# A minibinder against a Spirosoma DUF4160 protein

The binder covers a surface with two parts: a stretch of strand and loop near the target's N-terminus, and a helical face beside it. The target is a DUF4160 domain-containing protein from an unclassified Spirosoma, possibly just one domain of it. All structures and binding outcomes here are computed predictions, not laboratory measurements.

Target sequence: MPTYFILSAWRYFARSYDLVYEPCHVHAQKGSRKLCKYWVFADGTIELADSKGLTKRELSTISAVISQEIETIKEAYESYCRQNRIAINYKTRRTIR

Starting binder, 76 residues: SRIYNMTAKSDFDMAEQISKFRKENGFTPIEPKIEEDKSSIVVVFGKRKDGTILKVIQDKKDYSKFVIEIVPPSEQ

In silico complex, binder last:
Amino acid sequence: MPTYFILSAWRYFARSYDLVYEPCHVHAQKGSRKLCKYWVFADGTIELADSKGLTKRELSTISAVISQEIETIKEAYESYCRQNRIAINYKTRRTIR
Amino acid sequence: SRIYNMTAKSDFDMAEQISKFRKENGFTPIEPKIEEDKSSIVVVFGKRKDGTILKVIQDKKDYSKFVIEIVPPSEQ
């Protein structure tokens, strides 16, 4: 499942190839020039992995949208993993659980 | 089905209104189904125990507005 949802001009998705080897993540994209990636932790919190072409305001809004819809994202991710026989894997925190 | 015409101040406001509507009307999040064409986006964003689904409908010409549609099983 590559696309989690679309809200306004932003597409929230994961790349299917990357899900084989990476923990749960969310890209947010608008057009060809604005793209970011967030890691998803098991507790439902997120962390910015990378961004291109985005303002701080845009990143803040994207972070808020992902956080608001985190249960939708986790359900879609886990359903995709089950359907494709991919191990469910969330990003691990290195400090406090 | 029932239709609710909504206004969004921002992407986060839209997400917040959808989440609130799901909670207030007994919808749980599900794996979304998405139908997109050049003018519109339809996302199935929730389901409740009786099989009723929640759709969010957006017009690509005006993202400040969106529609919530509740569709009972008999109309699916």
């Amino acid at each position: 499942m590559p696309t989690y949802f679309i809200l306004s001009a932003w597409r929230y998705f994961a790349r299917s190839y990357d899900l084989v080897y990476e923990p749960c993540h969310v890209h947010a994209q608008k057009g060809s020039r604005k793209l970011c990636k967030y890691w998803v932790f098991a507790d439902g919190t997120i962390e910015l992995a990378d961004s291109k072409g985005l303002t701080k305001r845009e990143l803040s809004t994207i972070s808020a949208v992902i956080s608001q819809e985190i249960e939708t994202i986790k359900e879609a991710y886990e359903s995709y993993c089950r359907q494709n026989r991919i191990a469910i894997n969330y990003k691990t925190r290195r400090t406090i659980r | 089905s029932r239709i609710y015409n909504m206004t969004a101040k921002s992407d986060f406001d839209m997400a917040e209104q959808i989440s609130k509507f799901r909670k207030e009307n007994g919808f749980t999040p599900i794996e979304p189904k998405i139908e997109e064409d050049k003018s519109s986006i339809v996302v199935v964003f929730g389901k409740r125990k009786d099989g009723t689904i929640l759709k969010v409908i957006q017009d690509k010409k005006d993202y400040s507005k969106f529609v919530i549609e509740i569709v009972p099983p008999s109309e699916q």

Each design is made from, and compared with, the parent sequence, meaning the best design so far. Residues belong to the binder unless marked as the target's.

## Around the target's N-terminal strand and loop

Q: What does Y63L do in the binder loop facing target S8 and A9?

A: The design is predicted to bind more weakly and is set aside. Leucine rests against the same two target residues as tyrosine, so the broad aromatic ring may simply cover these small side chains better.

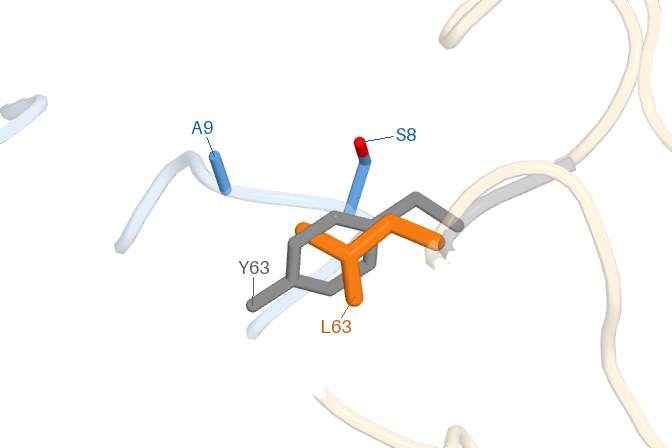
Y63L beside target S8 and A9, with the old side chain in gray, the new one in orange and target residues in blue. In every panel, a dashed line is a polar contact in that particular model; the description keeps to bonds found in a majority of the models.

Q: How does D11R, in the first helix, fare?

A: The modelled interface deteriorates sharply, so D11 stays. Aspartate hydrogen-bonds to target S8, whereas the arginine design yields no reliable placement of the binder. A long, positive side chain probably cannot fill the role of a short hydrogen-bond acceptor here.

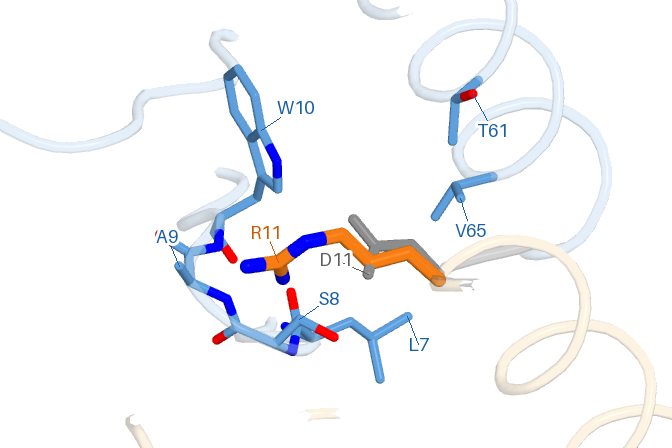
D11R laid onto the parent's pose, with target L7, S8, A9, W10, T61 and V65.

Q: What follows from Q58T in the fourth strand?

A: Predicted binding is essentially unchanged, and the parent sequence stands. Glutamine hydrogen-bonds to the backbone of target I6 and S8, while the shorter threonine makes no lasting contact. The contacts do not explain why this loss costs so little.

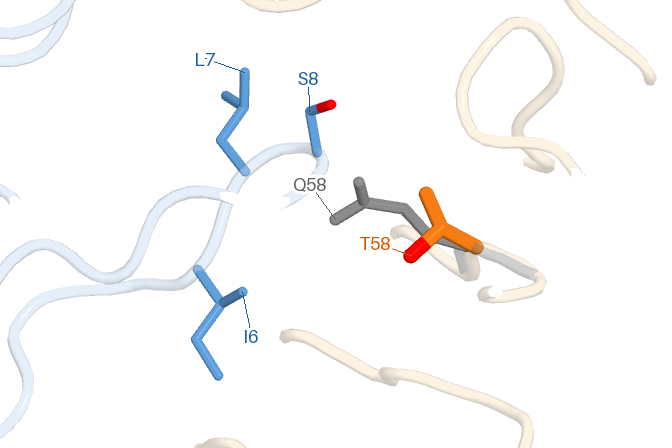
Q58T near target I6, L7 and S8.

Q: What happens when I41L, in the third strand, is paired with Q58N?

A: Together they are predicted to weaken binding greatly, and neither is kept. I41 sits against target I6, but leucine only grazes target I6 and S8. Asparagine, one carbon shorter than glutamine, loses the backbone hydrogen bonds and just brushes target S8.

Elsewhere, P32 and I34 gain contacts around the target's strand, while S19 loses its packing against target Q68 and E31 lets go of target A76 and S79. The binder may have shifted, but neither mutation can be blamed alone.

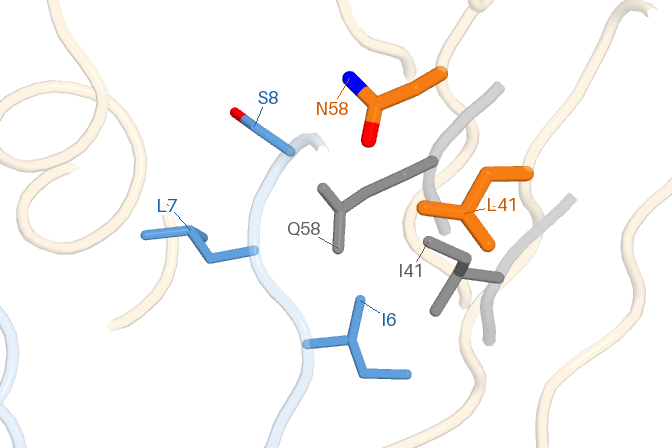
I41L and Q58N with target I6, L7 and S8.

Q: What is the effect of Y63P?

A: Binding is predicted to be much weaker, so tyrosine remains. Proline touches target S8 but no longer target A9. Like leucine, it offers less surface than tyrosine, and its rigid ring may also distort the loop.

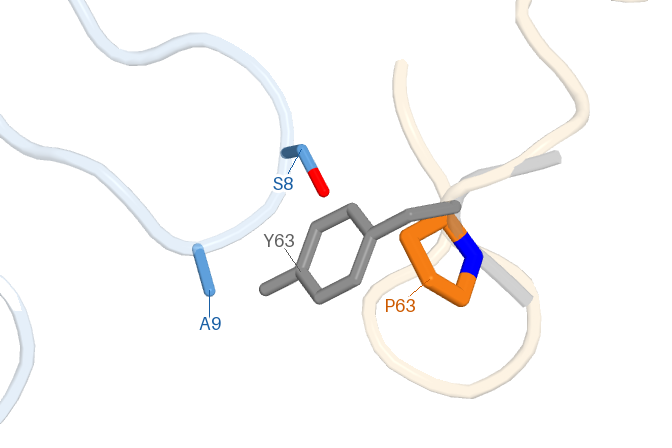
Y63P beside target S8 and A9.

## The loop over the target's helical face, and the third strand

Q: How do E31S and V44I perform together?

A: The modelled interface improves, and this design becomes the parent sequence. In the loop, serine keeps glutamate's contact with target A76 but gives up the hydrogen bond to target S79. Strand position 44 has no persistent target contact as either valine or isoleucine, while I34 newly meets target I6.

Removing a negative charge near target E75 might help, as might fuller packing within the binder. The two mutations are not tested separately, so the credit belongs to the pair.

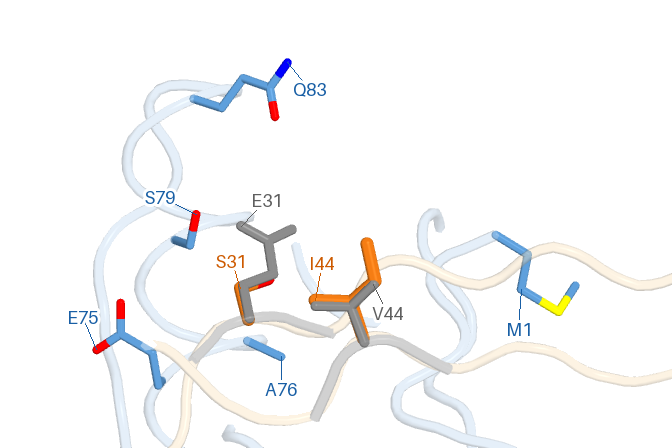
E31S and V44I, with target residues including E75, A76 and S79.

## Facing target I6 to R11

Q: What does Y63L do in this parent sequence?

A: It is again predicted to weaken binding and is dropped. Leucine still lies against target S8 and A9. The design gains a hydrogen bond from D11 to target W10 and a contact between F45 and target L7, but these apparently do not make up for the missing ring.

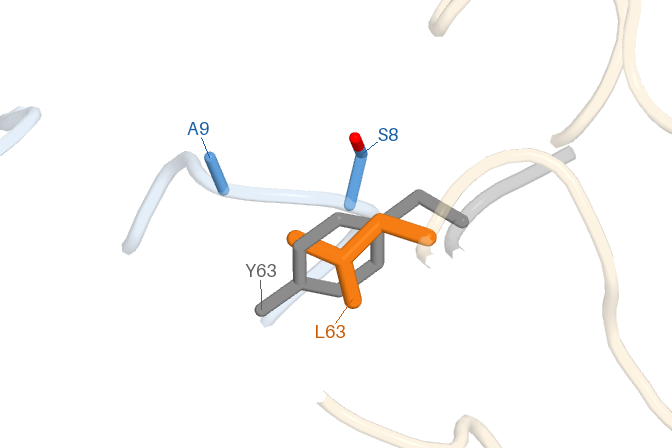
Y63L with target S8 and A9.

Q: How does the second strand respond to E36L?

A: The modelled interface deteriorates, and the parent sequence is retained. Glutamate forms a salt bridge with target R11. Leucine cannot, and instead leans on target I6, while I34 loses its own contact with that residue.

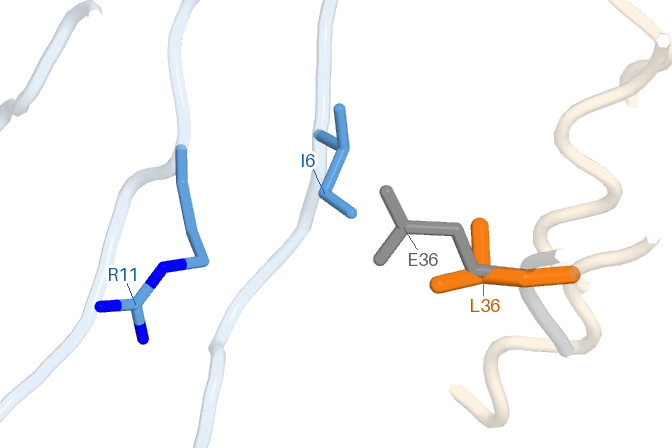
E36L near target I6 and R11.

Q: And what about E36A?

A: Predicted binding holds level, so E36 stays. Alanine loses the salt bridge and makes no consistent target contact. Meanwhile, Q58 trades its hydrogen bond to the backbone of target I6 for one to target S8. The salt bridge therefore looks dispensable, which suggests that leucine's penalty comes from placing a bulky hydrophobic group here.

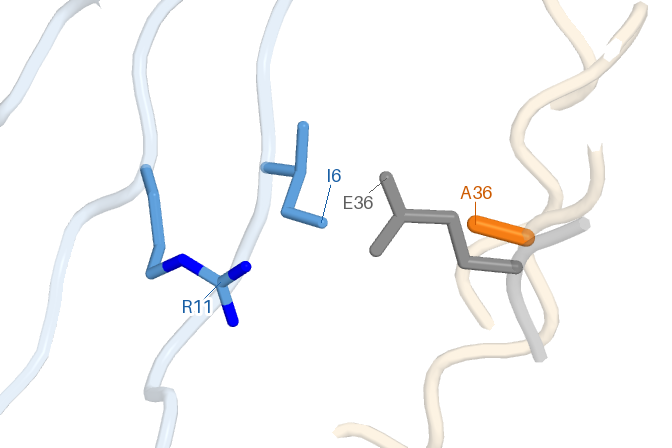
E36A near target I6 and R11.

## The first helix and the binder's strands

Q: What comes of E16T in the first helix?

A: This design is predicted to bind more weakly and is not kept. Glutamate only skims target Q68, whereas threonine hydrogen-bonds to it, so the contacts alone do not account for the result. Threonine branches close to the backbone and suits helices less well than glutamate, which may outweigh the new bond.

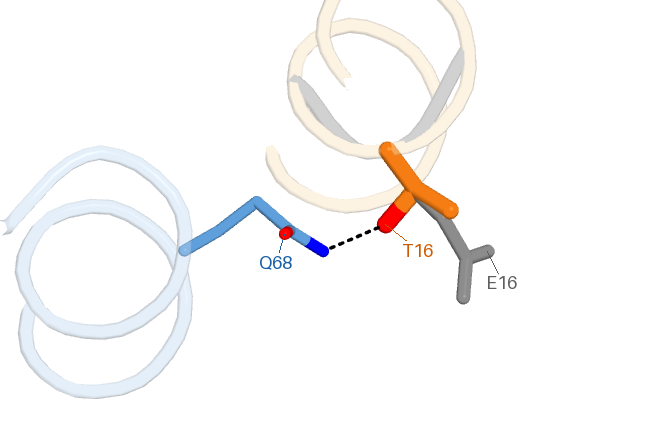
E16T beside target Q68.

Q: What does V67T do in the fifth strand?

A: It makes no appreciable difference to predicted binding, and valine stays. Neither side chain keeps in touch with the target. Their similar shapes probably let the strand accept either one.

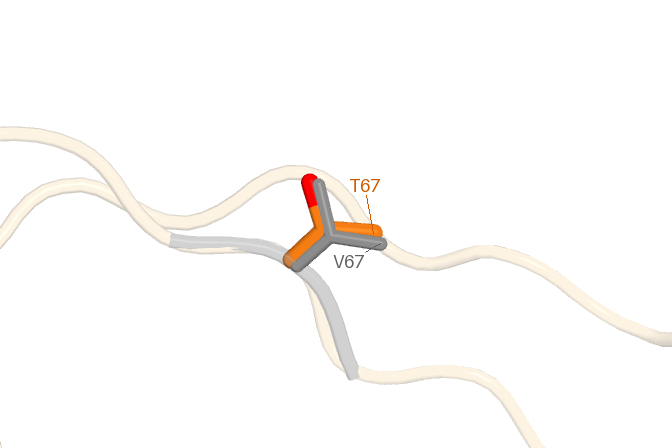
V67T, with no target residue close enough to be drawn.

Q: How does Q58A fare?

A: The modelled interface deteriorates severely, and the mutation is discarded. Alanine cannot make glutamine's hydrogen bonds to the backbone of target I6 and S8, and the binder finds no dependable position. Threonine also loses these bonds yet is tolerated in the starting sequence, so their loss is unlikely to be the whole explanation.

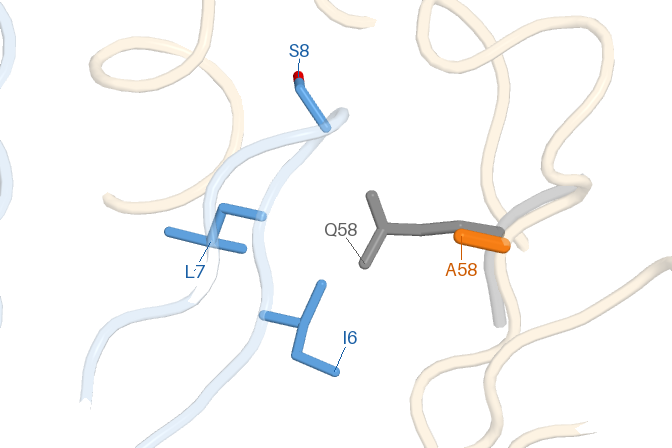
Q58A with target I6, L7 and S8.

Q: What happens with F12V in the first helix?

A: The design is predicted to bind more tightly and becomes the parent sequence. Phenylalanine lies across target A64, V65 and Q68, while valine settles against target T61 and A64. D11 also gains a contact with target L7. A compact hydrophobic group seems sufficient on this helical face and may let the helix sit a little differently.

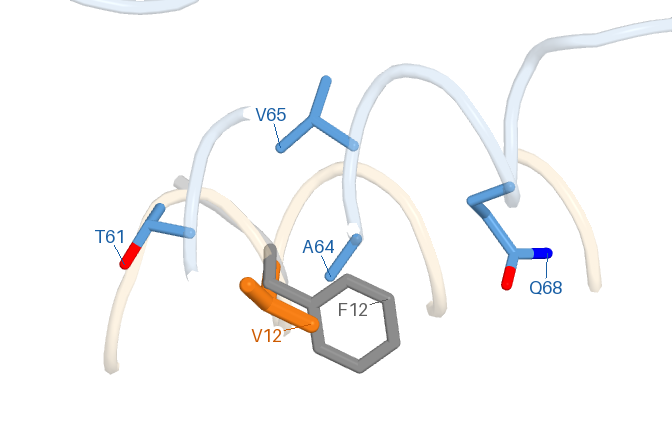
F12V with target T61, A64, V65 and Q68.

Q: What is the result of Q58I?

A: It is predicted to weaken binding greatly, so Q58 is kept. Isoleucine replaces the backbone hydrogen bonds with a nonpolar contact to target L7, and D11 loses its contact with that leucine.

Nonpolar alanine and isoleucine both do badly while threonine is tolerated, so the site may need a polar side chain near the target's backbone. Asparagine is polar too, but its poor result cannot be separated from I41L.

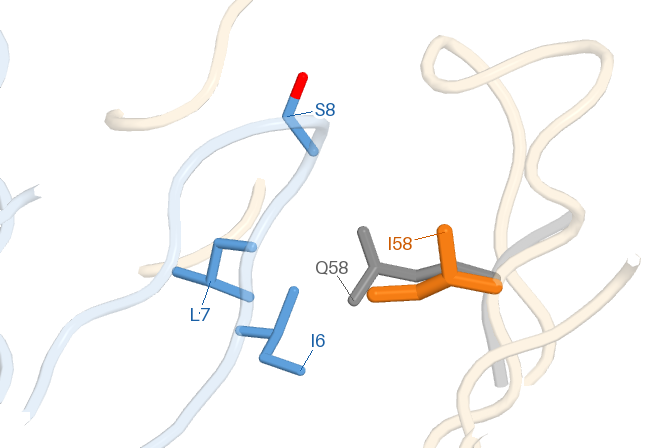
Q58I with target I6, L7 and S8.

Q: What does V43T do in the third strand?

A: The mutation is predicted to strengthen binding and is carried into the parent sequence. Valine makes only glancing contact with target F5 and I6, and threonine makes no stable contact at all. The contacts of D11 with target L7 and of I34 with target I6 also disappear. These changes do not explain the gain, though a hydroxyl may suit a partly exposed site.

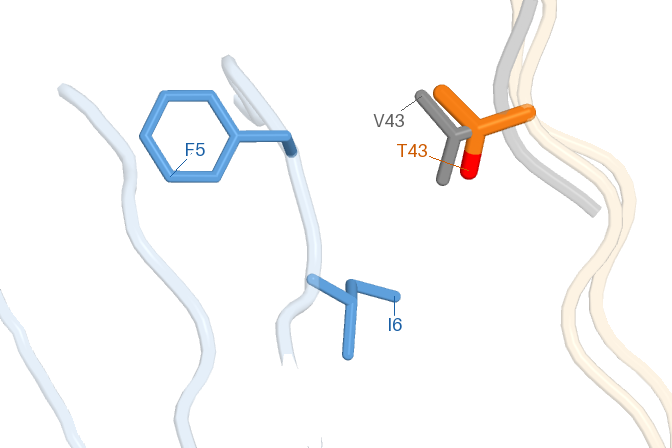
V43T near target F5 and I6.

Q: What if V12F restores the original residue at position 12?

A: The modelled interface is about as good as before, and V12 remains. Phenylalanine exchanges valine's contact with target T61 for contacts with target V65 and Q68, still touching target A64. F45 also meets target L7. Valine's earlier advantage thus seems to depend on the surrounding sequence, which now includes T43.

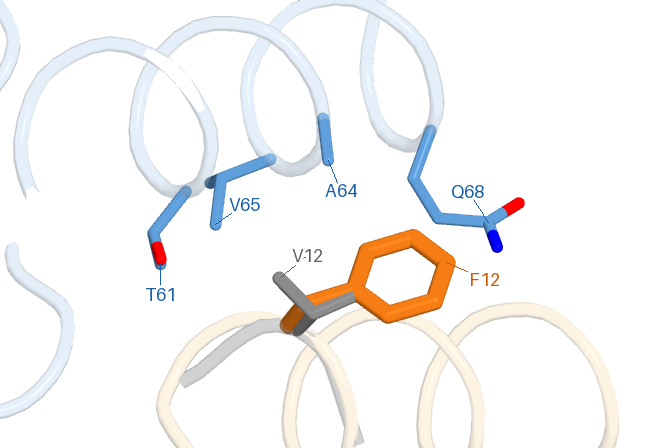
V12F with target T61, A64, V65 and Q68.

Q: How does the first helix take I18P?

A: The design is predicted to bind far more weakly and is set aside. Isoleucine lies only at the fringe of target L7 and E69, yet with proline there is no trustworthy model of the complex. Proline lacks the backbone NH that a helix needs, so it probably disrupts the segment presenting D11, S19 and R22 to the target.

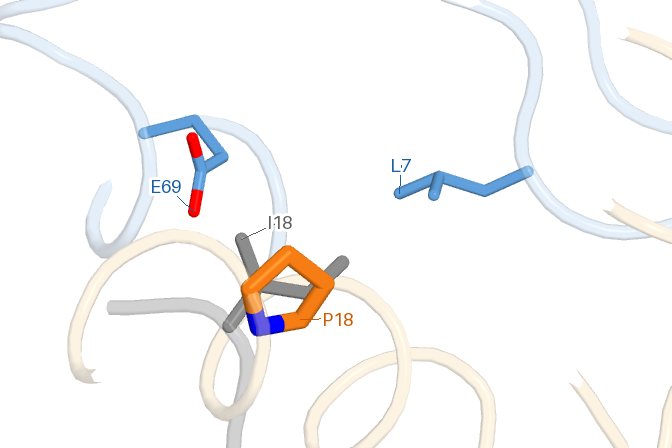
I18P near target L7 and E69.

## The whole interface

The best design overall carries F12V, E31S, V43T and V44I. It is predicted to bind much more tightly than the starting binder, and its interface is modelled with confidence.

Final binder: SRIYNMTAKSDVDMAEQISKFRKENGFTPISPKIEEDKSSIVTIFGKRKDGTILKVIQDKKDYSKFVIEIVPPSEQ

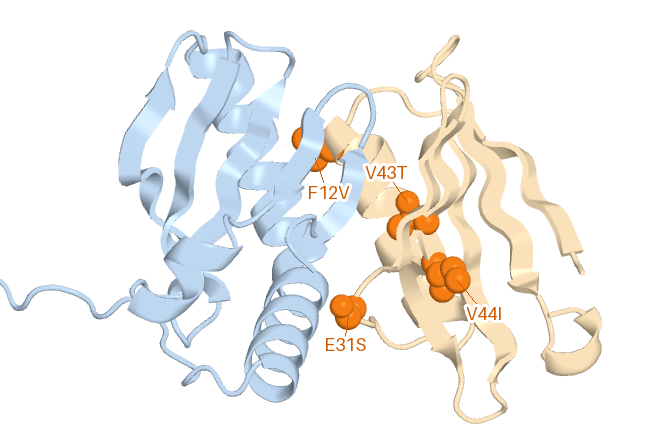
The final complex, with the target in pale blue, the binder in pale orange and the side chains that differ from the start as orange spheres.

The predictions favor a binder that holds the target's N-terminal strand and loop with a short acceptor, D11, at target S8 and an aromatic ring, Y63, over target S8 and A9. Position 58 appears to need polarity, with glutamine reaching the target's backbone. Hydrophobic M14, I34, I41 and F45 cover target F5, I6 and L7, although none is tested alone.

On the target's helical face, either valine or phenylalanine serves at position 12. A15, E16 and S19 surround target Q68, R22 pairs with target E69, and P29, S31 and P32 lie along target E71 to A76. The models also favor threonine at 43, and serine at 31 together with isoleucine at 44. Position 36 accepts either glutamate or alanine.

The changes that the predictions advise against are arginine at 11, threonine at 16, proline at 18, leucine at 36, nonpolar residues at 58, leucine or proline at 63, and the I41L and Q58N pair.